Engineer: The target is the flagellar protein FliT from Paenibacillus: MEDKHFQLLFTELQRISAQAISDISAMDTDELVSFVERREEIVSAMKPYLSLISSNDKQIIEQMLKDEQVIVDRMYELKNEAGEWLQNLSTVRVQQNAYKQSFSIDSLFIDHRK

The starting minibinder is: LPFFAAVIEFLIELLKRIMEKEGDKDEEVKEFIKASEELAEAAKDAYYTAVSIHHYRKYGVLPPV

Backbone model:
């Protein structure tokens, strides 16, 4: 009974991982978070039963680990997109701050370029 | 939190258990495990950063640590 339950969870983990990889280029950050949370739920249910893993699953585990690179690559794409958004936001804030400070600083240093 | 890499770390633990059961000392598998551990560390940083900025875009504040 525990062995059948462990294998059902392992098969489900494999299934949702394969589905996400198939759709990976279309996943946004919200979808990725949901996917990560679902896999973590399955893993947490499996952790008490690690000794039930079959040597017959070795190649499957190796392939799943290789496939994780695809998911991590997508995370880096989303990280880079988010970083670009944040950098553009920071540029606007720096320009606004410089404008406000220039109002104060210009009164002190009616600037030698003028 | 550090939960993202839990799946990668879990799969590594399963593989190590299988190698122990079989008495497997294959150096290629050991190097694959090491590369997978490095992947787990890379994944944590990328996930945290992507999710933190996404949360900030959505709510105007960073997520709690």
């Amino acid at each position: 009974m525990e062995d059948k339950h462990f294998q059902l969870l392992f098969t489900e983990l494999q299934r949702i991982s394969a589905q996400a990889i198939s759709d990976i280029s279309a996943m946004d950050t919200d979808e990725l978070v949901s996917f990560v949370e679902r896999r973590e739920e399955i893993v947490s249910a499996m952790k008490p039963y690690l000794s039930l893993i079959s040597s017959n699953d070795k190649q499957i585990i190796e392939q799943m680990l290789k496939d994780e690179q695809v998911i991590v690559d997508r995370m880096y794409e989303l990280k880079n997109e988010a970083g670009e958004w944040l950098q553009n936001l920071s540029t606007v804030r720096v320009q606004q701050n410089a404008y406000k400070q220039s109002f104060s600083i210009d009164s002190l240093f009616i600037d030698h370029r003028k | 939190l550090p939960f993202f890499a839990a799946v990668i770390e879990f799969l590594i633990e399963l593989l190590k258990r299988i190698m122990e059961k079989e008495g497997d000392k294959d150096e290629e598998v050991k190097e694959f495990i090491k590369a997978s551990e490095e992947l787990a560390e890379a994944a944590k940083d990328a996930y945290y950063t992507a999710v933190s900025i996404h949360h900030y875009r959505k709510y105007g504040v960073l997520p709690p640590v």

Analyst: All structures and effects on binding here are computed, and none is measured.

Engineer: Does changing binder Leu15 to Ser make a stronger or a weaker candidate?

Analyst: Weaker, by prediction, so Leu15 stays. In the binder's first helix, leucine rests against target Lys58 and Glu62, whereas serine only grazes target Ile61. Binder Ile12 also loses target Leu65, and binder Asp24 loses its salt bridge to target Lys58. A small polar side chain probably leaves this patch underfilled.

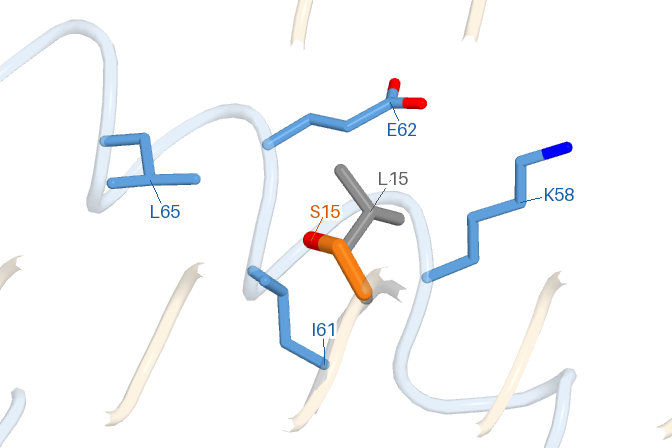
Leu15 to Ser, with the old side chain gray, the new one orange, and target Lys58, Ile61, Glu62 and Leu65 blue. The close-ups each come from a single predicted structure, whose polar contacts are dashed; only those that persist from model to model count as bonds in the text.

Engineer: Does binder Lys21 to Arg improve on the baseline?

Analyst: Yes, predicted binding improves, and this mutant becomes the baseline. Late in the first helix, lysine hydrogen-bonds to the backbone of target Ser51 and Ile53, while arginine keeps the Ile53 bond. Its guanidinium group may suit backbone carbonyls better, but the contacts alone don't explain the gain.

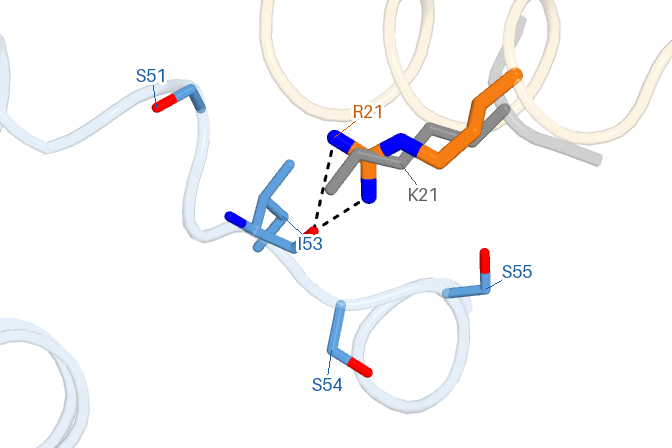
Lys21 to Arg, with target Ser51, Ile53, Ser54 and Ser55.

Engineer: What is the expected effect of binder Phe4 to Pro?

Analyst: It is expected to enhance binding, and Pro4 joins Arg21 in the baseline. From the loop before the first helix, phenylalanine reaches target Val36, Arg39, Glu68, Ile71, Val72 and Met75. Proline merely brushes Val36 and Met75, but binder Ala6 now meets target Glu40, and binder Ile53 meets target Phe109. Proline restricts the backbone and may set up the start of the helix well enough to outweigh the lost packing.

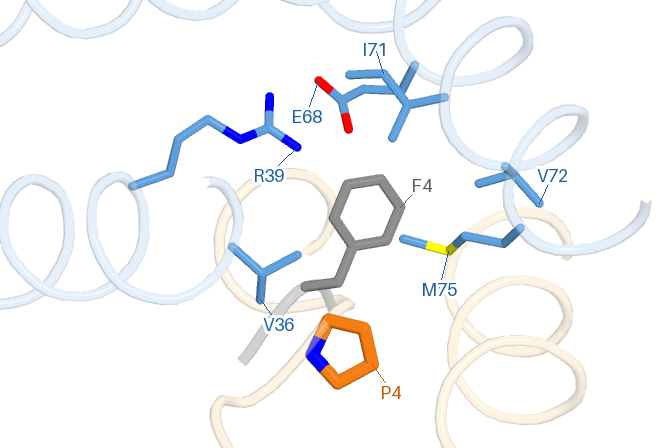
Phe4 to Pro, with target Val36, Arg39, Glu68, Ile71, Val72 and Met75.

Engineer: What does binder Phe32 to Leu do to affinity?

Analyst: It leaves predicted affinity about the same, so Phe32 stays. In the second helix, either side chain lies against target Glu62, Leu65 and Lys66. This suggests that a sizeable hydrophobic group suffices, with or without a ring.

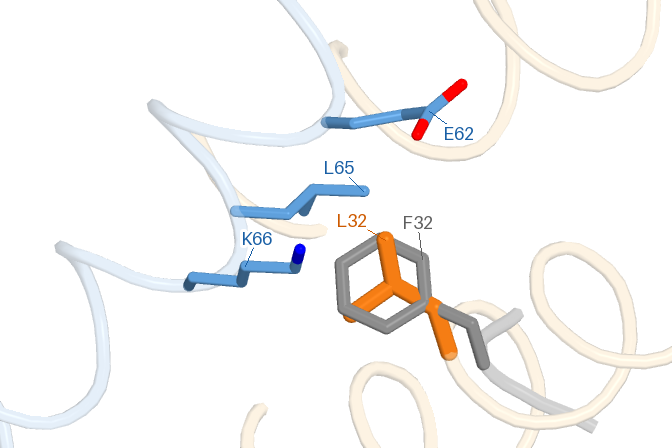
Phe32 to Leu, with target Glu62, Leu65 and Lys66.

Engineer: Is the mutant with binder Ala46 to Ser stronger or weaker?

Analyst: Neither; it is modelled as equivalent, and alanine is kept. This second-helix alanine touches target Met75 and Tyr76. Serine holds those contacts and adds target Lys79, so the hydroxyl seems to fit without bringing an advantage.

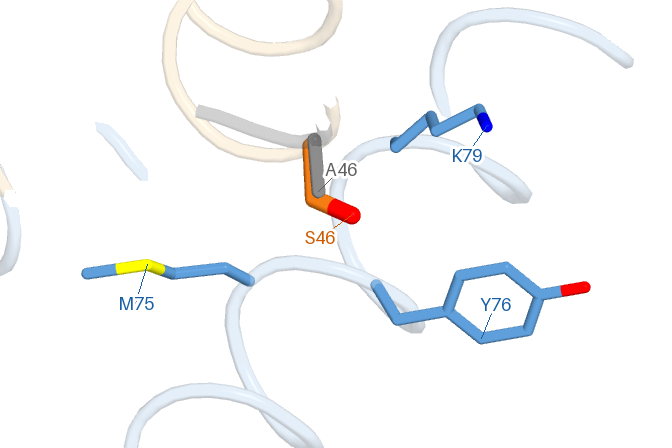
Ala46 to Ser, with target Met75, Tyr76 and Lys79.

Engineer: Does binding improve with binder Leu62 to Phe?

Analyst: No, predicted binding is on a par, and the baseline stands. Neither residue in this tail position has a lasting target contact. Elsewhere, binder Pro4 settles against target Met75 and binder Tyr56 against target Leu86, while binder Ile53 leaves target Phe109, with no apparent net benefit.

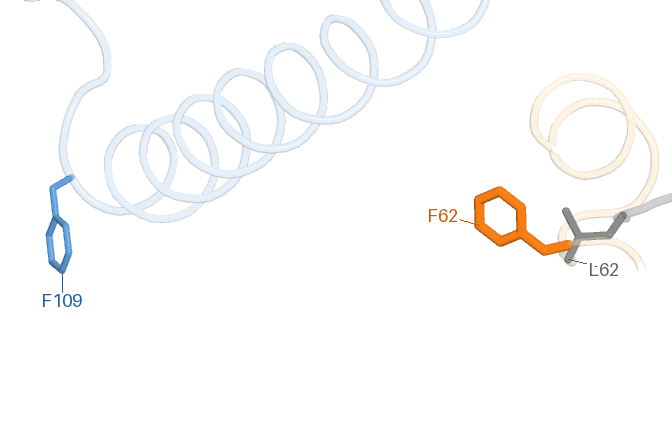
Leu62 to Phe, with target Phe109.

Engineer: What should I expect from binder Val65 to Gln?

Analyst: No effect on binding is expected, so valine stays. The binder's last residue has no stable hold on the target in either form, which may be why polarity matters little. Binder Ile53 again loses target Phe109 without evident cost.

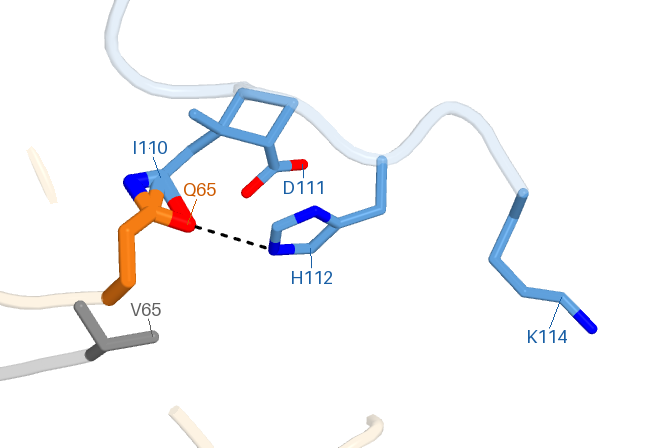
Val65 to Gln, with target Ile110, Asp111, His112 and Lys114.

Engineer: How does binder Leu15 to Met affect affinity?

Analyst: Computed affinity holds level, and leucine is retained. Methionine preserves the contacts with target Lys58 and Glu62 and adds target Ile61, though binder Ile53 parts from target Phe109. Taken with the serine mutant, this suggests that position 15 needs nonpolar bulk but accepts different shapes.

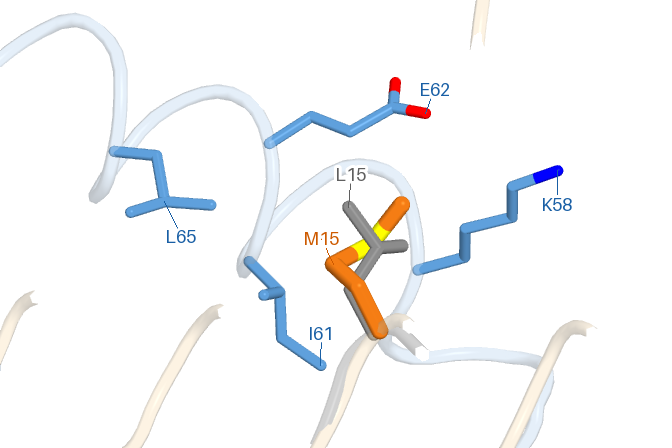
Leu15 to Met, with target Lys58, Ile61, Glu62 and Leu65.

Engineer: Would binder Ser52 to Asp give a stronger or a weaker candidate?

Analyst: An equivalent one, by prediction, so serine remains. Neither side chain at this second-helix position engages the target consistently, and the added negative charge finds no steady partner there.

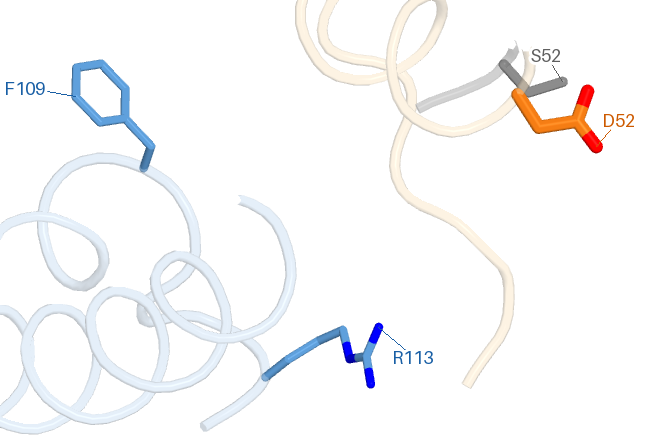
Ser52 to Asp, with target Phe109 and Arg113.

Engineer: Compared with the baseline, does binder Asp45 to Glu improve binding?

Analyst: No, modelled binding is comparable, and Asp45 stays. From the second helix, aspartate hydrogen-bonds to target Tyr76 and forms a salt bridge with target Lys79. The longer glutamate keeps only the bridge, and binder Ile53 loses target Phe109. Preserving the charge pair may be enough.

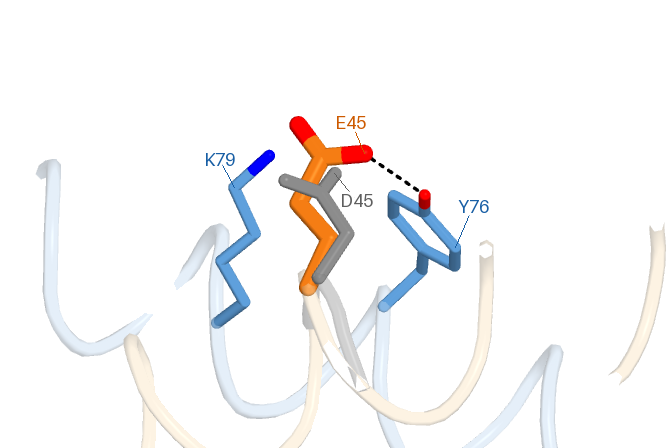
Asp45 to Glu, with target Tyr76 and Lys79.

Engineer: What effect is expected from binder Lys58 to Tyr?

Analyst: Essentially none is predicted, so lysine is kept. Near the end of the second helix, it makes a salt bridge with target Asp30. Tyrosine has no persistent contact, and binder Ile53 slips off target Phe109. The bridge appears dispensable, perhaps because water competes for charges at the edge of an interface.

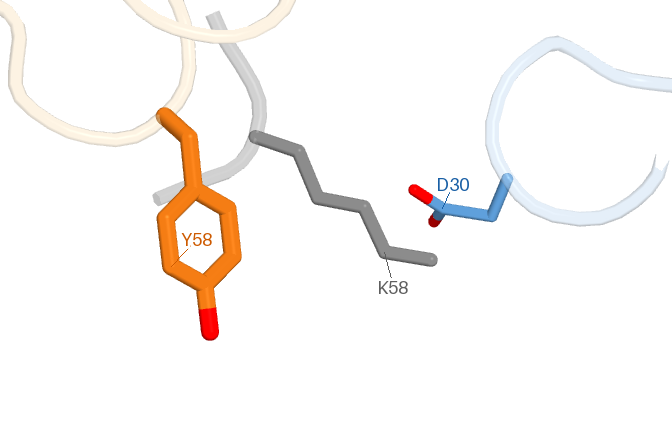
Lys58 to Tyr, with target Asp30.

Engineer: What happens to affinity with binder Arg57 to Lys?

Analyst: It is predicted to stay about the same, and Arg57 remains. Both residues lean on target Trp85 from the second helix. Each has a long, positively charged side chain, which plausibly serves equally well against the indole ring.

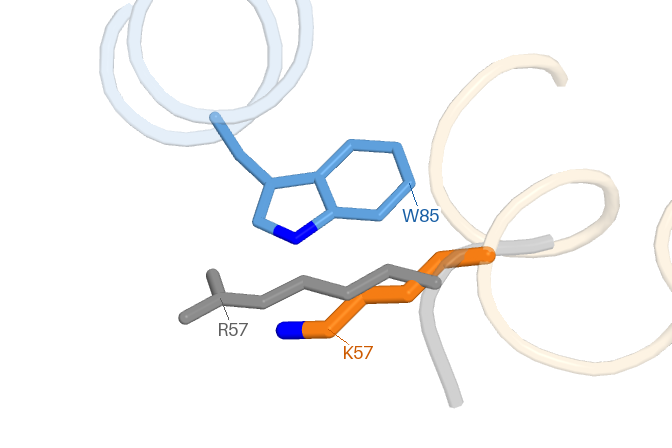
Arg57 to Lys, with target Trp85.

Engineer: Is the candidate stronger or weaker with binder Ala50 to Leu?

Analyst: Weaker, the prediction says, so alanine stays. In the second helix, it sits against target Leu78 and Lys79. Leucine keeps Leu78 and reaches target Thr29 and Met75, but loses Lys79. Binder Tyr47 also loses target Leu32, and binder Ile53 loses target Trp85 and Leu86. The extra bulk probably props the helix away from the target, spoiling its neighbours' packing.

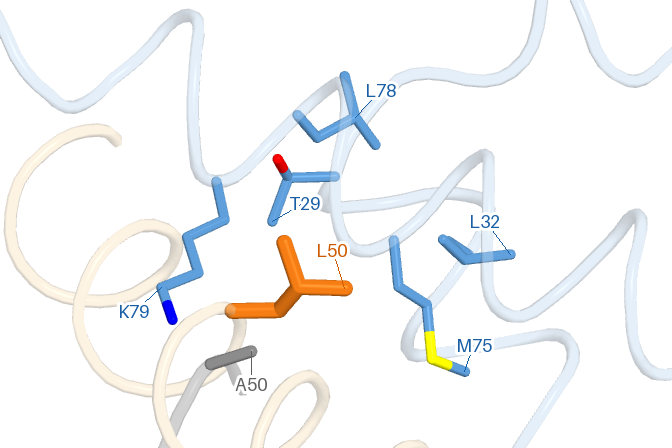
Ala50 to Leu, with target Thr29, Leu32, Met75, Leu78 and Lys79.

Engineer: Does binder Ile8 to Trp improve binding over the baseline?

Analyst: No, predicted binding declines sharply, and Ile8 is retained. This first-helix isoleucine contacts target Glu68. Tryptophan adds a hydrogen bond to Glu68 and reaches target Val72 and Met75, while binder Pro4 gains target Val36. However, binder Val7, Ser36 and Leu39 lose target Leu13, Leu65 and Glu68, respectively. Losses on both binder helices suggest that the large ring acts as a wedge, despite its own added contacts.

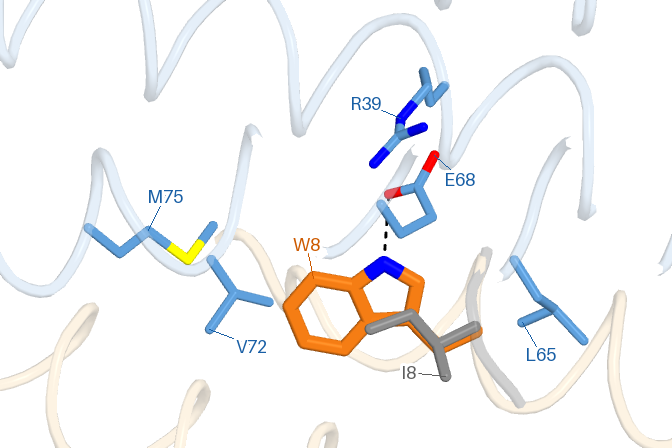
Ile8 to Trp, with target Arg39, Leu65, Glu68, Val72 and Met75.

Engineer: How is binder Val65 to Ser expected to affect binding?

Analyst: It is expected to make no difference, and the baseline is unchanged. Like valine and glutamine, serine forms no steady target contact at the tip of the tail, so this position seems tolerant.

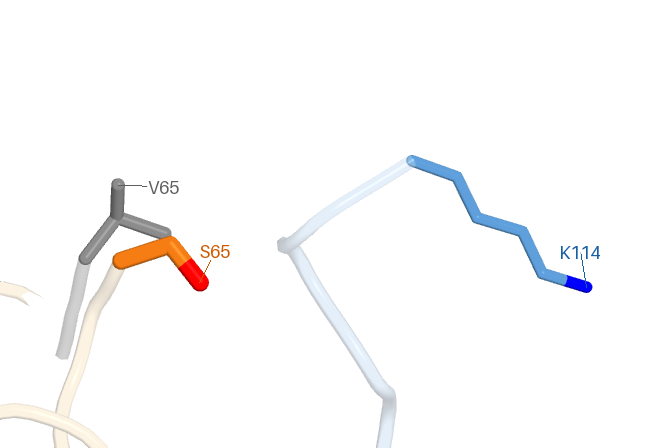
Val65 to Ser, with target Lys114.

Engineer: What does the binder substitution Tyr48 to Met do to affinity?

Analyst: It leaves computed affinity much as it is, so tyrosine stays. The ring extends from the second helix to target Arg113, whereas methionine finds no regular partner. Binder Ala6, Ser36 and Ile53 also lose target Glu40, Leu65 and Phe109, respectively. The contacts don't explain why these losses are tolerated.

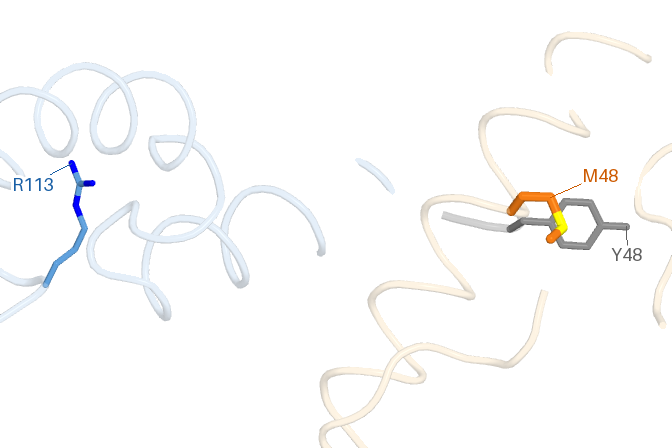
Tyr48 to Met, with target Arg113.

Engineer: Would binder Leu62 to Glu be stronger or weaker?

Analyst: Neither; the mutant is predicted to be equivalent, and leucine is kept. Glutamate, like leucine, makes no sustained target contact from the tail, and binder Ile53 loses target Phe109. Neither a charge nor a ring seems to matter at position 62.

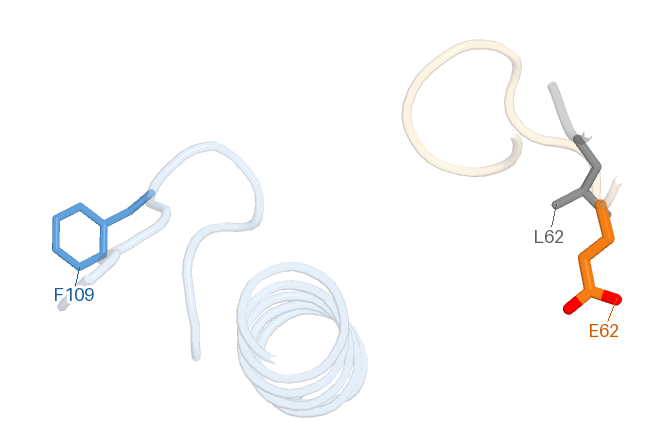
Leu62 to Glu, with target Phe109.

Engineer: Which design is best overall?

Analyst: The one carrying Lys21 to Arg and Phe4 to Pro. It is predicted to bind far better than the start, with a confidently modelled interface. In its final model, binder Arg21 hydrogen-bonds to target Ser55 as well as the backbone of target Ser51 and Ile53.

Its sequence is: LPFPAAVIEFLIELLKRIMEREGDKDEEVKEFIKASEELAEAAKDAYYTAVSIHHYRKYGVLPPV

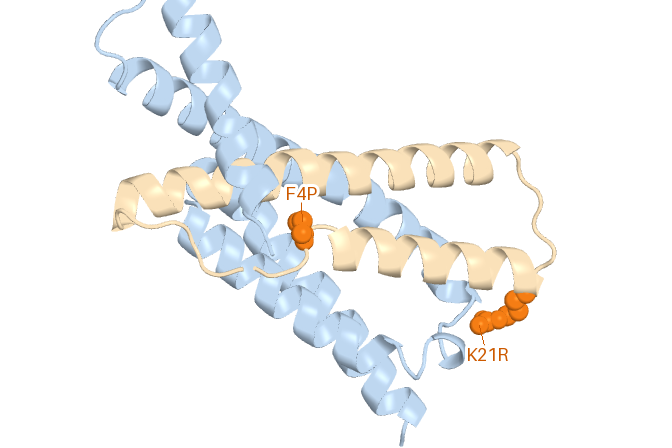
The whole final complex, with the target pale blue, the binder pale orange, and the side chains of binder Pro4 and Arg21 as orange spheres.

Engineer: What does this target want from a binder?

Analyst: The predictions favor two closely fitted helices with a largely hydrophobic face. On the first, binder Val7, Phe10, Leu11 and Leu14 cover target Val43, Leu50, Ile61 and Leu65. On the second, binder Leu39, Tyr47 and Ile53 meet target Val72, Met75 and Trp85. Those positions are never varied, so their roles are inferred from contacts.

Among the varied binder positions, the predictions favor proline at 4, arginine at 21, moderate bulk like isoleucine at 8, leucine or methionine at 15, and a small residue like alanine at 50. They accept phenylalanine or leucine at 32, either acid at 45, alanine or serine at 46, and arginine or lysine at 57. The substitutions at 48, 52, 58, 62 and 65 change little. What they advise against is a small polar residue at 15, or extra bulk at 8 or 50, where a larger side chain gains contacts of its own while the surrounding packing suffers.